Our target is human PDZ domain-containing protein 1, in this fragment: GSSGSSGQPRLCYLVKEGGSYGFSLKTVQGKKGVYMTDITPQGVAMRAGVLADDHLIEVNGENVEDASHEEVVEKVKKSGSRVMFLLVDKETDKRHVEQKSGPSSG

Our starting binder is this nanobody: DVQLVESGGGLVQPGGSLRLSCAYSGSISYGVVMDWYRQAPGKERELVAGIFYNGLTGADSTNYADSVKGRFTISRDSAKNTVYLQMNSLKPEDTAVYYCNALVYRLGGMNDYWGQGTQVTVSS

Structure prediction before any mutation:
């Protein structure tokens, strides 16, 4: 395949199966925001296109780039059996983070 | 803004069929989930079927409550901006007001819209 970056956010819609979406959420030292981890093989999240280390930009249309882990968990729980995520993969996220001013200026 | 208009409800005998329609008026930006919910008297509103249109890829995906799998089919006609619920092998327990719901994804937000509802009655 081409080495060109798509660079585009992805919209992933998840419907629970067996009480689970098949992902976990993590934070990363020195980075803002919440990221996808522990993507279950053959699980709901994987089938919907979620990738490990995806940066979670929106939950159900609400921006969560500045939200805490706890706030994101609560928004996902409040969604019940269904949730929509706007995600940016780690290569695209790496490029955007490198271009943004001031994550270290805090 | 978004408006949803349901139609196709009515009275039908057990074992019969109905087709509900939900006409959507408004712009679809990046994606939309179109769901059918139902609410019987004295019960909580429950999800029946949904269809997710991913405007970034052009793909549709569908899901169903266990109680209607194999009997109901949800579909979308993009040319008419309409979502259909084909209901076959209807049972008395399918009696309810059926509501169309849209979760509309737009830049900077996702908004939830509801139709007025259409009555489905399954009775001999």
């Amino acid at each position: 395949g081409s080495s060109g970056s798509s660079g585009q956010p992805r919209l992933c819609y998840l419907v629970k199966e067996g009480g689970s979406y098949g992902f976990s959420l993590k934070t990363v030292q020195g980075k803002k925001g919440v990221y996808m981890t522990d993507i279950t093989p053959q699980g709901v999240a994987m089938r919907a296109g979620v990738l490990a280390d995806d940066h979670l930009i929106e939950v159900n249309g609400e921006n969560v780039e500045d939200a805490s882990h706890e706030e994101v968990v609560e928004k996902v729980k409040k969604s019940g059996s269904r949730v929509m995520f706007l995600l940016v993969d780690k290569e695209t996220d790496k490029r955007h983070v490198e271009q943004k001013s001031g994550p270290s200026s805090g | 803004d978004v408006q949803l208009v349901e139609s196709g409800g009515g009275l039908v005998q057990p074992g019969g069929s109905l087709r509900l329609s939900c006409a959507y008026s408004g712009s679809i930006s990046y994606g939309v989930v179109m769901d059918w919910y139902r609410q019987a008297p004295g019960k909580e509103r429950e999800l029946v079927a949904g269809i997710f249109y991913n405007g970034l890829t052009g793909a549709d995906s569908t899901n169903y409550a266990d109680s209607v799998k194999g009997r109901f089919t949800i579909s979308r006609d993009s040319a008419k901006n309409t979502v259909y619920l084909q209901m076959n092998s209807l049972k008395p327990e399918d009696t309810a007001v059926y509501y169309c719901n849209a979760l509309v994804y737009r830049l900077g937000g996702m908004n939830d819209y509801w139709g007025q509802g259409t009555q489905v009655t399954v009775s001999s």

The site is a stretch of target strands and loops, where L11, Y13 and M84 offer a greasy surface alongside the charged E58 and R82. Numbering is sequential along each chain, with no antibody scheme, and residues belong to the nanobody unless I assign them to the target. Every structure and binding outcome here is calculated; none is measured.

We begin with F52D/M110Q. F52, in CDR2, rests against target L11, Y13 and M84, and M110, in CDR3, against target N60 and M84. The mutant comes out far behind in the prediction. It has no reliable placement, plausibly because polar groups suit this greasy patch poorly, so the start remains our working design.

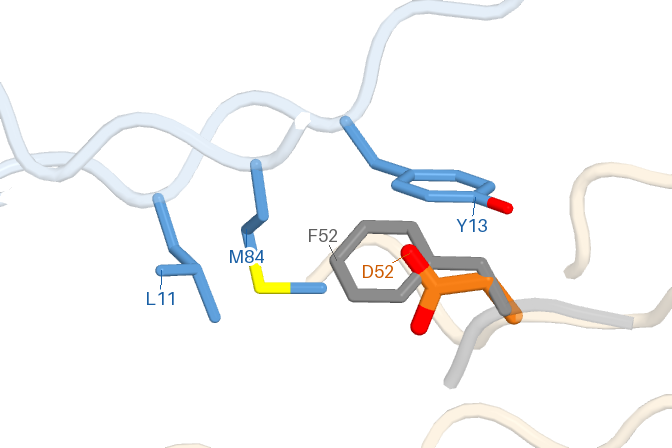
F52D is overlaid on the earlier pose by target L11, Y13 and M84, with the old side chain gray, the new orange and the target blue. Only one of the repeated predictions is pictured each time, with dashes for its possible hydrogen bonds; only those that persist from model to model count as bonds in the text.

Next is V32I/M110E. V32, in CDR1, has no lasting contact, while M110 lies against target N60 and M84. The calculation disfavors the pair. Neither new residue engages the target, and the lost packing probably outweighs gains elsewhere, including a salt bridge from D112 to target R82.

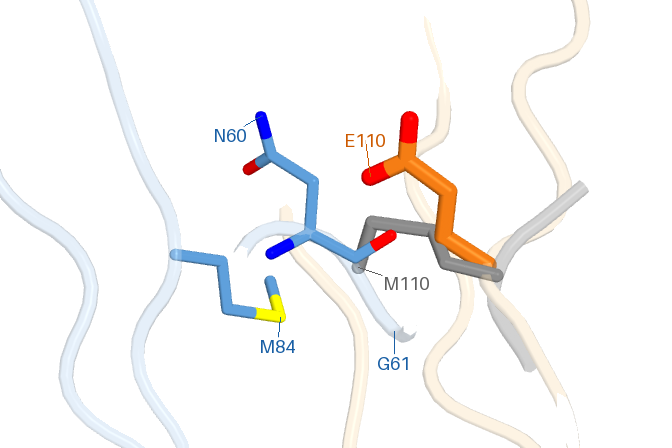
M110E appears with target N60, G61 and M84.

Y105F removes a CDR3 hydroxyl that hydrogen-bonds to target E58, from a residue touching target L11, G61, M84 and L86. The prediction is about level, and we keep tyrosine. Phenylalanine meets target N60 and M84, while L56 reaches target L11 and L103 reaches target R82, perhaps offsetting the lost bond.

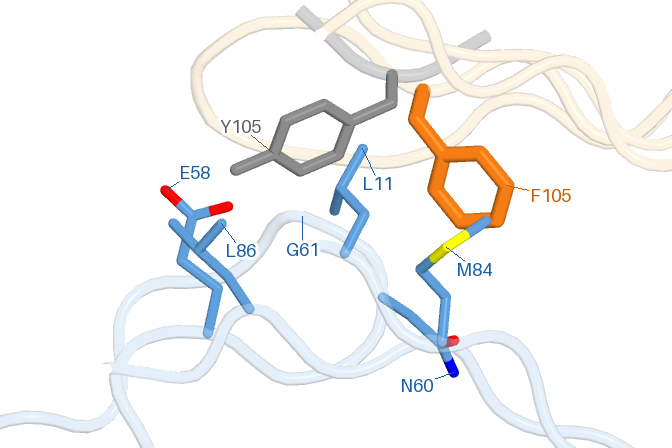
Y105F appears with target L11, E58, N60, G61, M84 and L86.

Now take L107I/G109K, in CDR3. L107 has no regular contact, and G109 makes a backbone-to-backbone hydrogen bond with target G61. This mutant comes out ahead and becomes the working design. K109 keeps that bond, I107 grazes target E58, L103 settles against target R82, and the G108 backbone bonds to target E58. The loop may simply sit better.

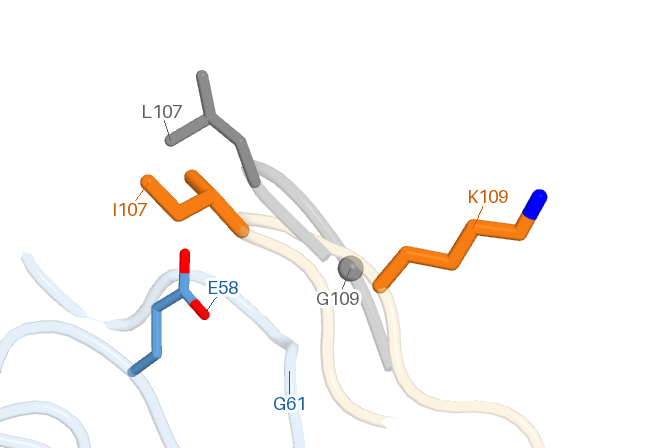
L107I/G109K appears with target E58 and G61.

Y30K/G108S changes a CDR1 tyrosine that brushes target L11, and the glycine bonded to target E58. The calculation strongly disfavors it. K30 still brushes target L11, but S108 loses the bond and only skims target G61, while Y105 leaves target M84. The loop may need a shape that glycine adopts most easily.

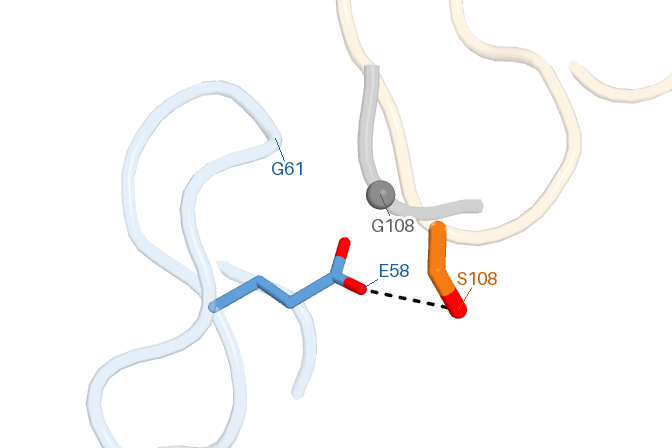
G108S appears with target E58 and G61.

In N54S/G108T, both original residues make hydrogen bonds: N54, in CDR2, to the backbone of target L11, and G108 to target E58. The mutant falls far behind. Both bonds disappear, as does the one from K109 to target G61. That fits a need for glycine, although losing N54 could matter too.

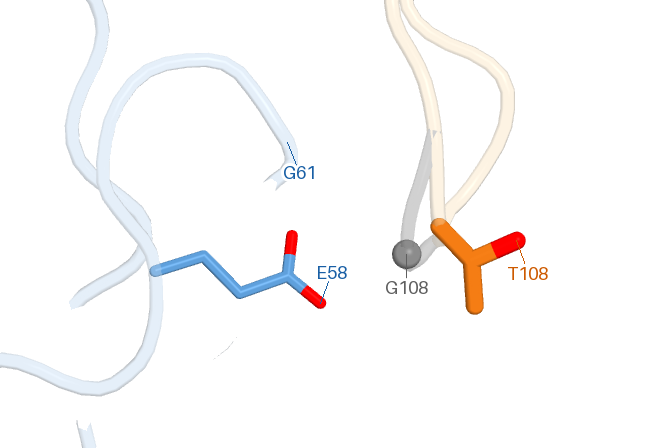
G108T appears with target E58 and G61.

Consider Y30F/F52R, where Y30 lightly touches target L11 and F52 covers target L11, Y13 and M84. It is heavily disfavored, and no dependable complex emerges. Either charge at position 52 has now accompanied that result, suggesting that the patch prefers a nonpolar partner, though neither substitution came alone.

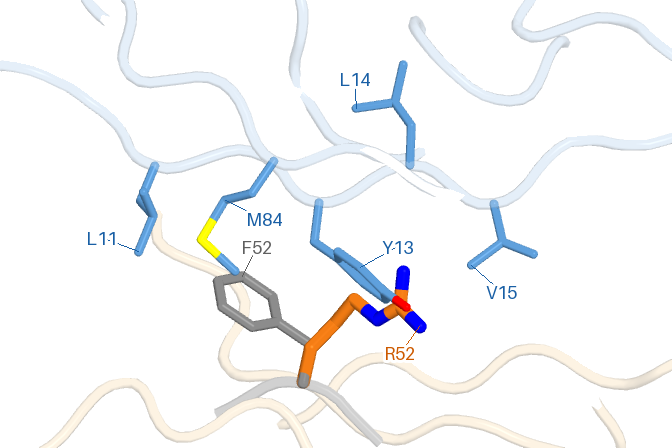
F52R is overlaid on the earlier pose by target L11, Y13, L14, V15 and M84.

G31L/I107F enlarges two residues with only glancing contacts, G31 in CDR1 with target L11 and I107 with target E58. The prediction puts it far behind. Crowding is a possible cause, but without a trustworthy placement we have no contacts to check.

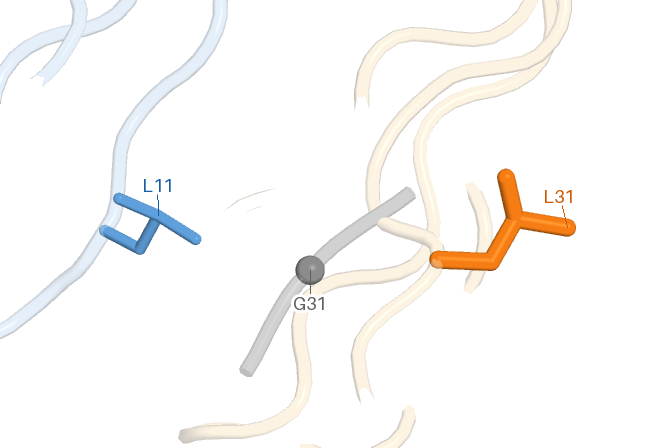
G31L is overlaid on the earlier pose by target L11.

Then comes M110L/D112E, in CDR3. M110 leans on target N60 and M84, and D112 just reaches target R82. The calculation favors this mutant, and we carry both mutations forward. Leucine preserves the packing, while E112 forms a salt bridge with target R82, probably helped by glutamate's extra carbon of reach.

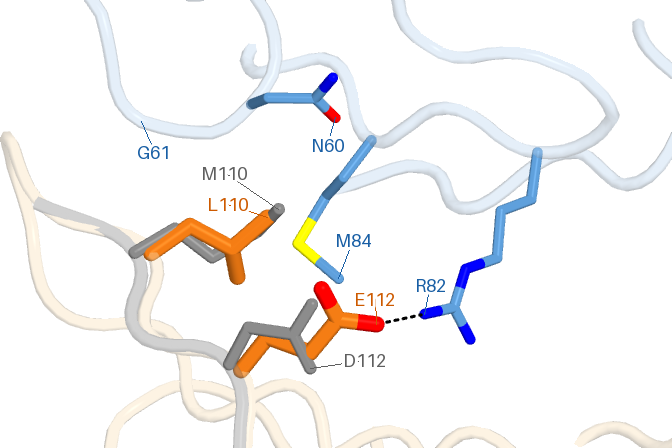
M110L/D112E appears with target N60, G61, R82 and M84.

M34I alters a CDR1 residue with no sustained target contact. It comes out ahead and joins the working design. Isoleucine makes no such contact either, so the interface doesn't explain the gain.

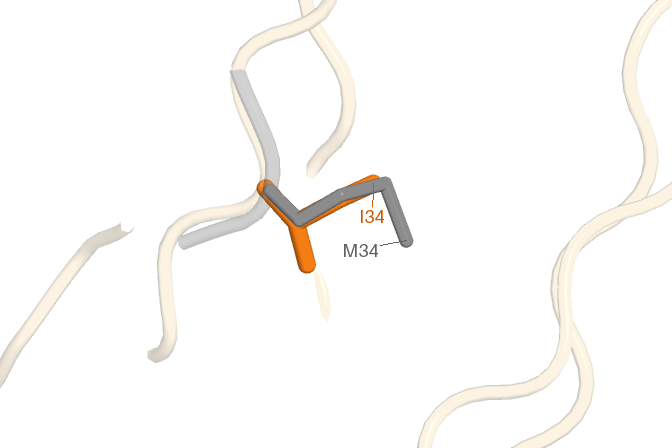
M34I is shown with no target residue close enough to draw.

With L103Q/Y105L we return to CDR3. L103 rests on target R82, and Y105 touches target L11 and M84 while bonding to target E58. The pair is disfavored. Q103 keeps its contact and adds a hydrogen bond to target Y13, and L105 keeps the packing, but positions 105 and 108 both lose their bonds to target E58. Perhaps the ring helps support the loop.

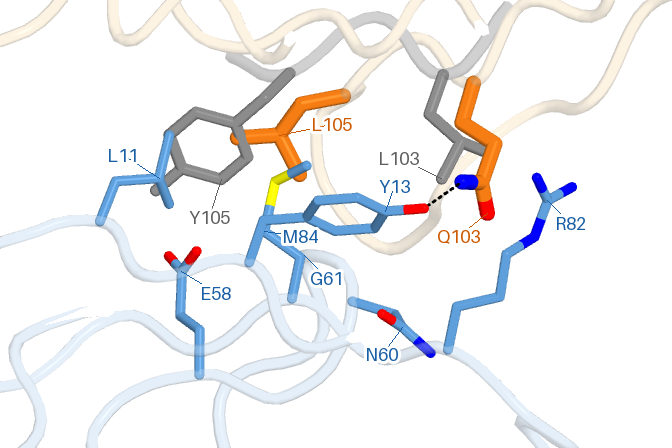
L103Q/Y105L appears with target residues including L11, Y13, E58, R82 and M84.

L103M/L110S replaces the leucine against target R82 and the one against target N60 and M84. It lands far behind in the prediction. Both replacements make only faint contact, L47 in the framework leaves target V15, and G108 loses its bond to target E58. Every polar replacement at 110 has now been part of a disfavored mutant, which points to a need for hydrophobic bulk.

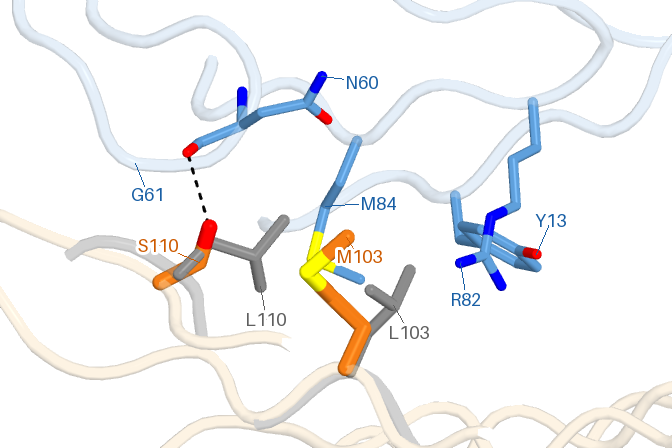
L103M/L110S appears with target Y13, N60, G61, R82 and M84.

Y30I changes just the tyrosine that skims target L11. The calculation sees little difference, so Y30 stays. Isoleucine skims the same residue, suggesting that the ring contributes little here.

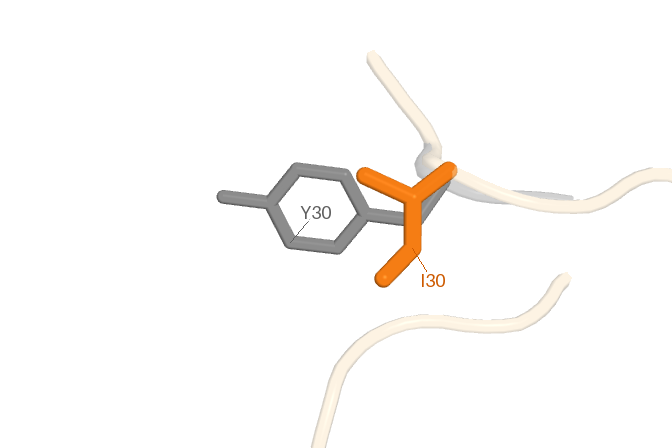
Y30I is shown without any target residue.

L103Y puts a ring where leucine meets target R82. This mutant comes out behind. Yet tyrosine lies against target Y13 and R82 and hydrogen-bonds to that arginine. The contacts don't account for the setback, and adding more evidently needn't improve a prediction.

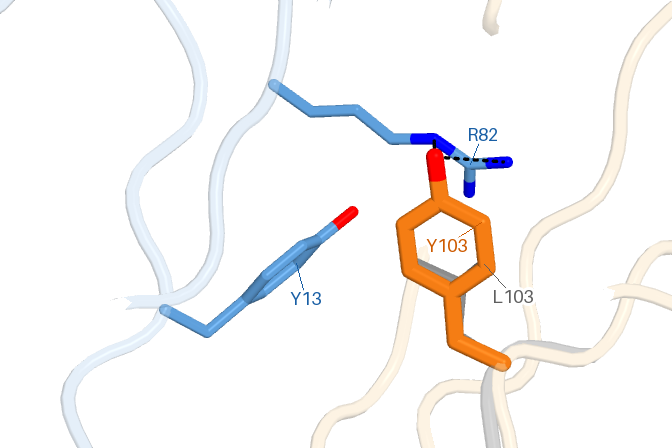
L103Y appears with target Y13 and R82.

K109G restores glycine where lysine's backbone bonds to target G61. The calculation disfavors the reversal. The bond survives, so the side chain seems to matter in its own right. Lysine may limit the loop's flexibility, or complement the target's acidic residues from a distance.

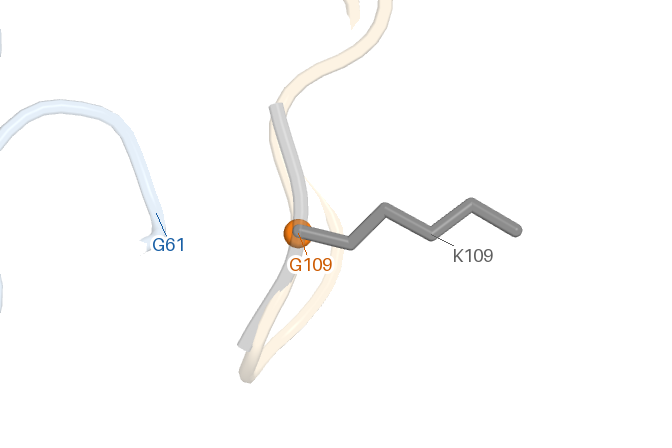
K109G appears with target G61.

V32L lengthens a CDR1 side chain that has no persistent partner on the target. It is favored, and we adopt it. Leucine finds no partner either, leaving the gain unexplained by contacts, though it might help shape the loop.

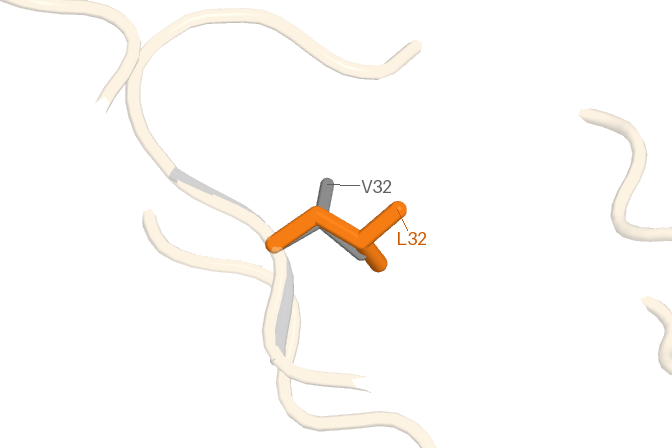
V32L is shown with no target residue in range.

In Y30D/Y105F, Y30 grazes target L11, while Y105 sits against target L11, E58 and M84 and bonds to that glutamate. The mutant comes out roughly even, and the working design stands. D30 still grazes target L11, and F105 holds target L11 and M84 without the bond. I107 gains target L86 as L110 loses target M84. Again, the hydroxyl looks dispensable.

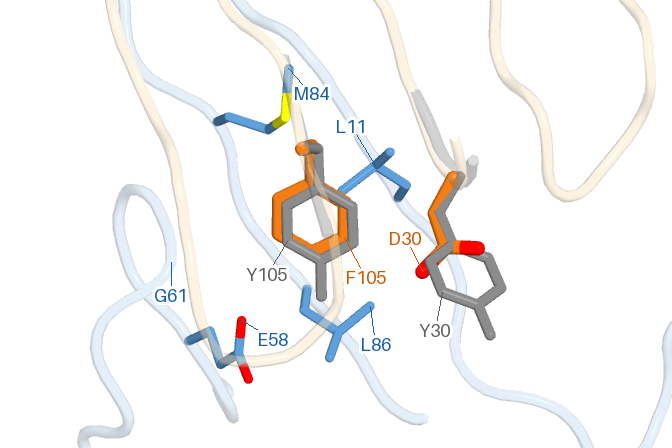
Y30D/Y105F appears with target L11, E58, G61, M84 and L86.

The best design overall carries V32L/M34I/L107I/G109K/M110L/D112E and comes out far ahead of the start, with a confidently predicted interface. Here is its sequence: DVQLVESGGGLVQPGGSLRLSCAYSGSISYGLVIDWYRQAPGKERELVAGIFYNGLTGADSTNYADSVKGRFTISRDSAKNTVYLQMNSLKPEDTAVYYCNALVYRIGKLNEYWGQGTQVTVSS

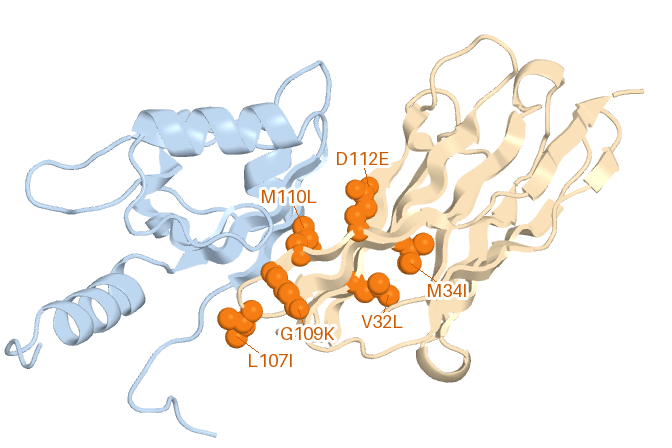
The whole final complex has the target in pale blue, the binder in pale orange and the mutated side chains as orange spheres.

So what does this target want? The predictions favor nonpolar cover for target L11, Y13 and M84, supplied by V33, F52, an aromatic ring at 105 and leucine at 110. Around target R82, they favor salt bridges from D35 and E112, hydrogen bonds from Y37 and N101, and leucine at 103. Backbone atoms complete the modelled interface, with bonds from N54 to target L11, G108 to target E58 and K109 to target G61. Lysine does better than glycine at 109, and L32 and I34 help without steady contact.

The calculation argues against tyrosine at 103. It also cautions against charge at 52, polar residues at 110, serine or threonine at 108, and added bulk at 31 and 107, though those lessons come from paired mutations and are less certain.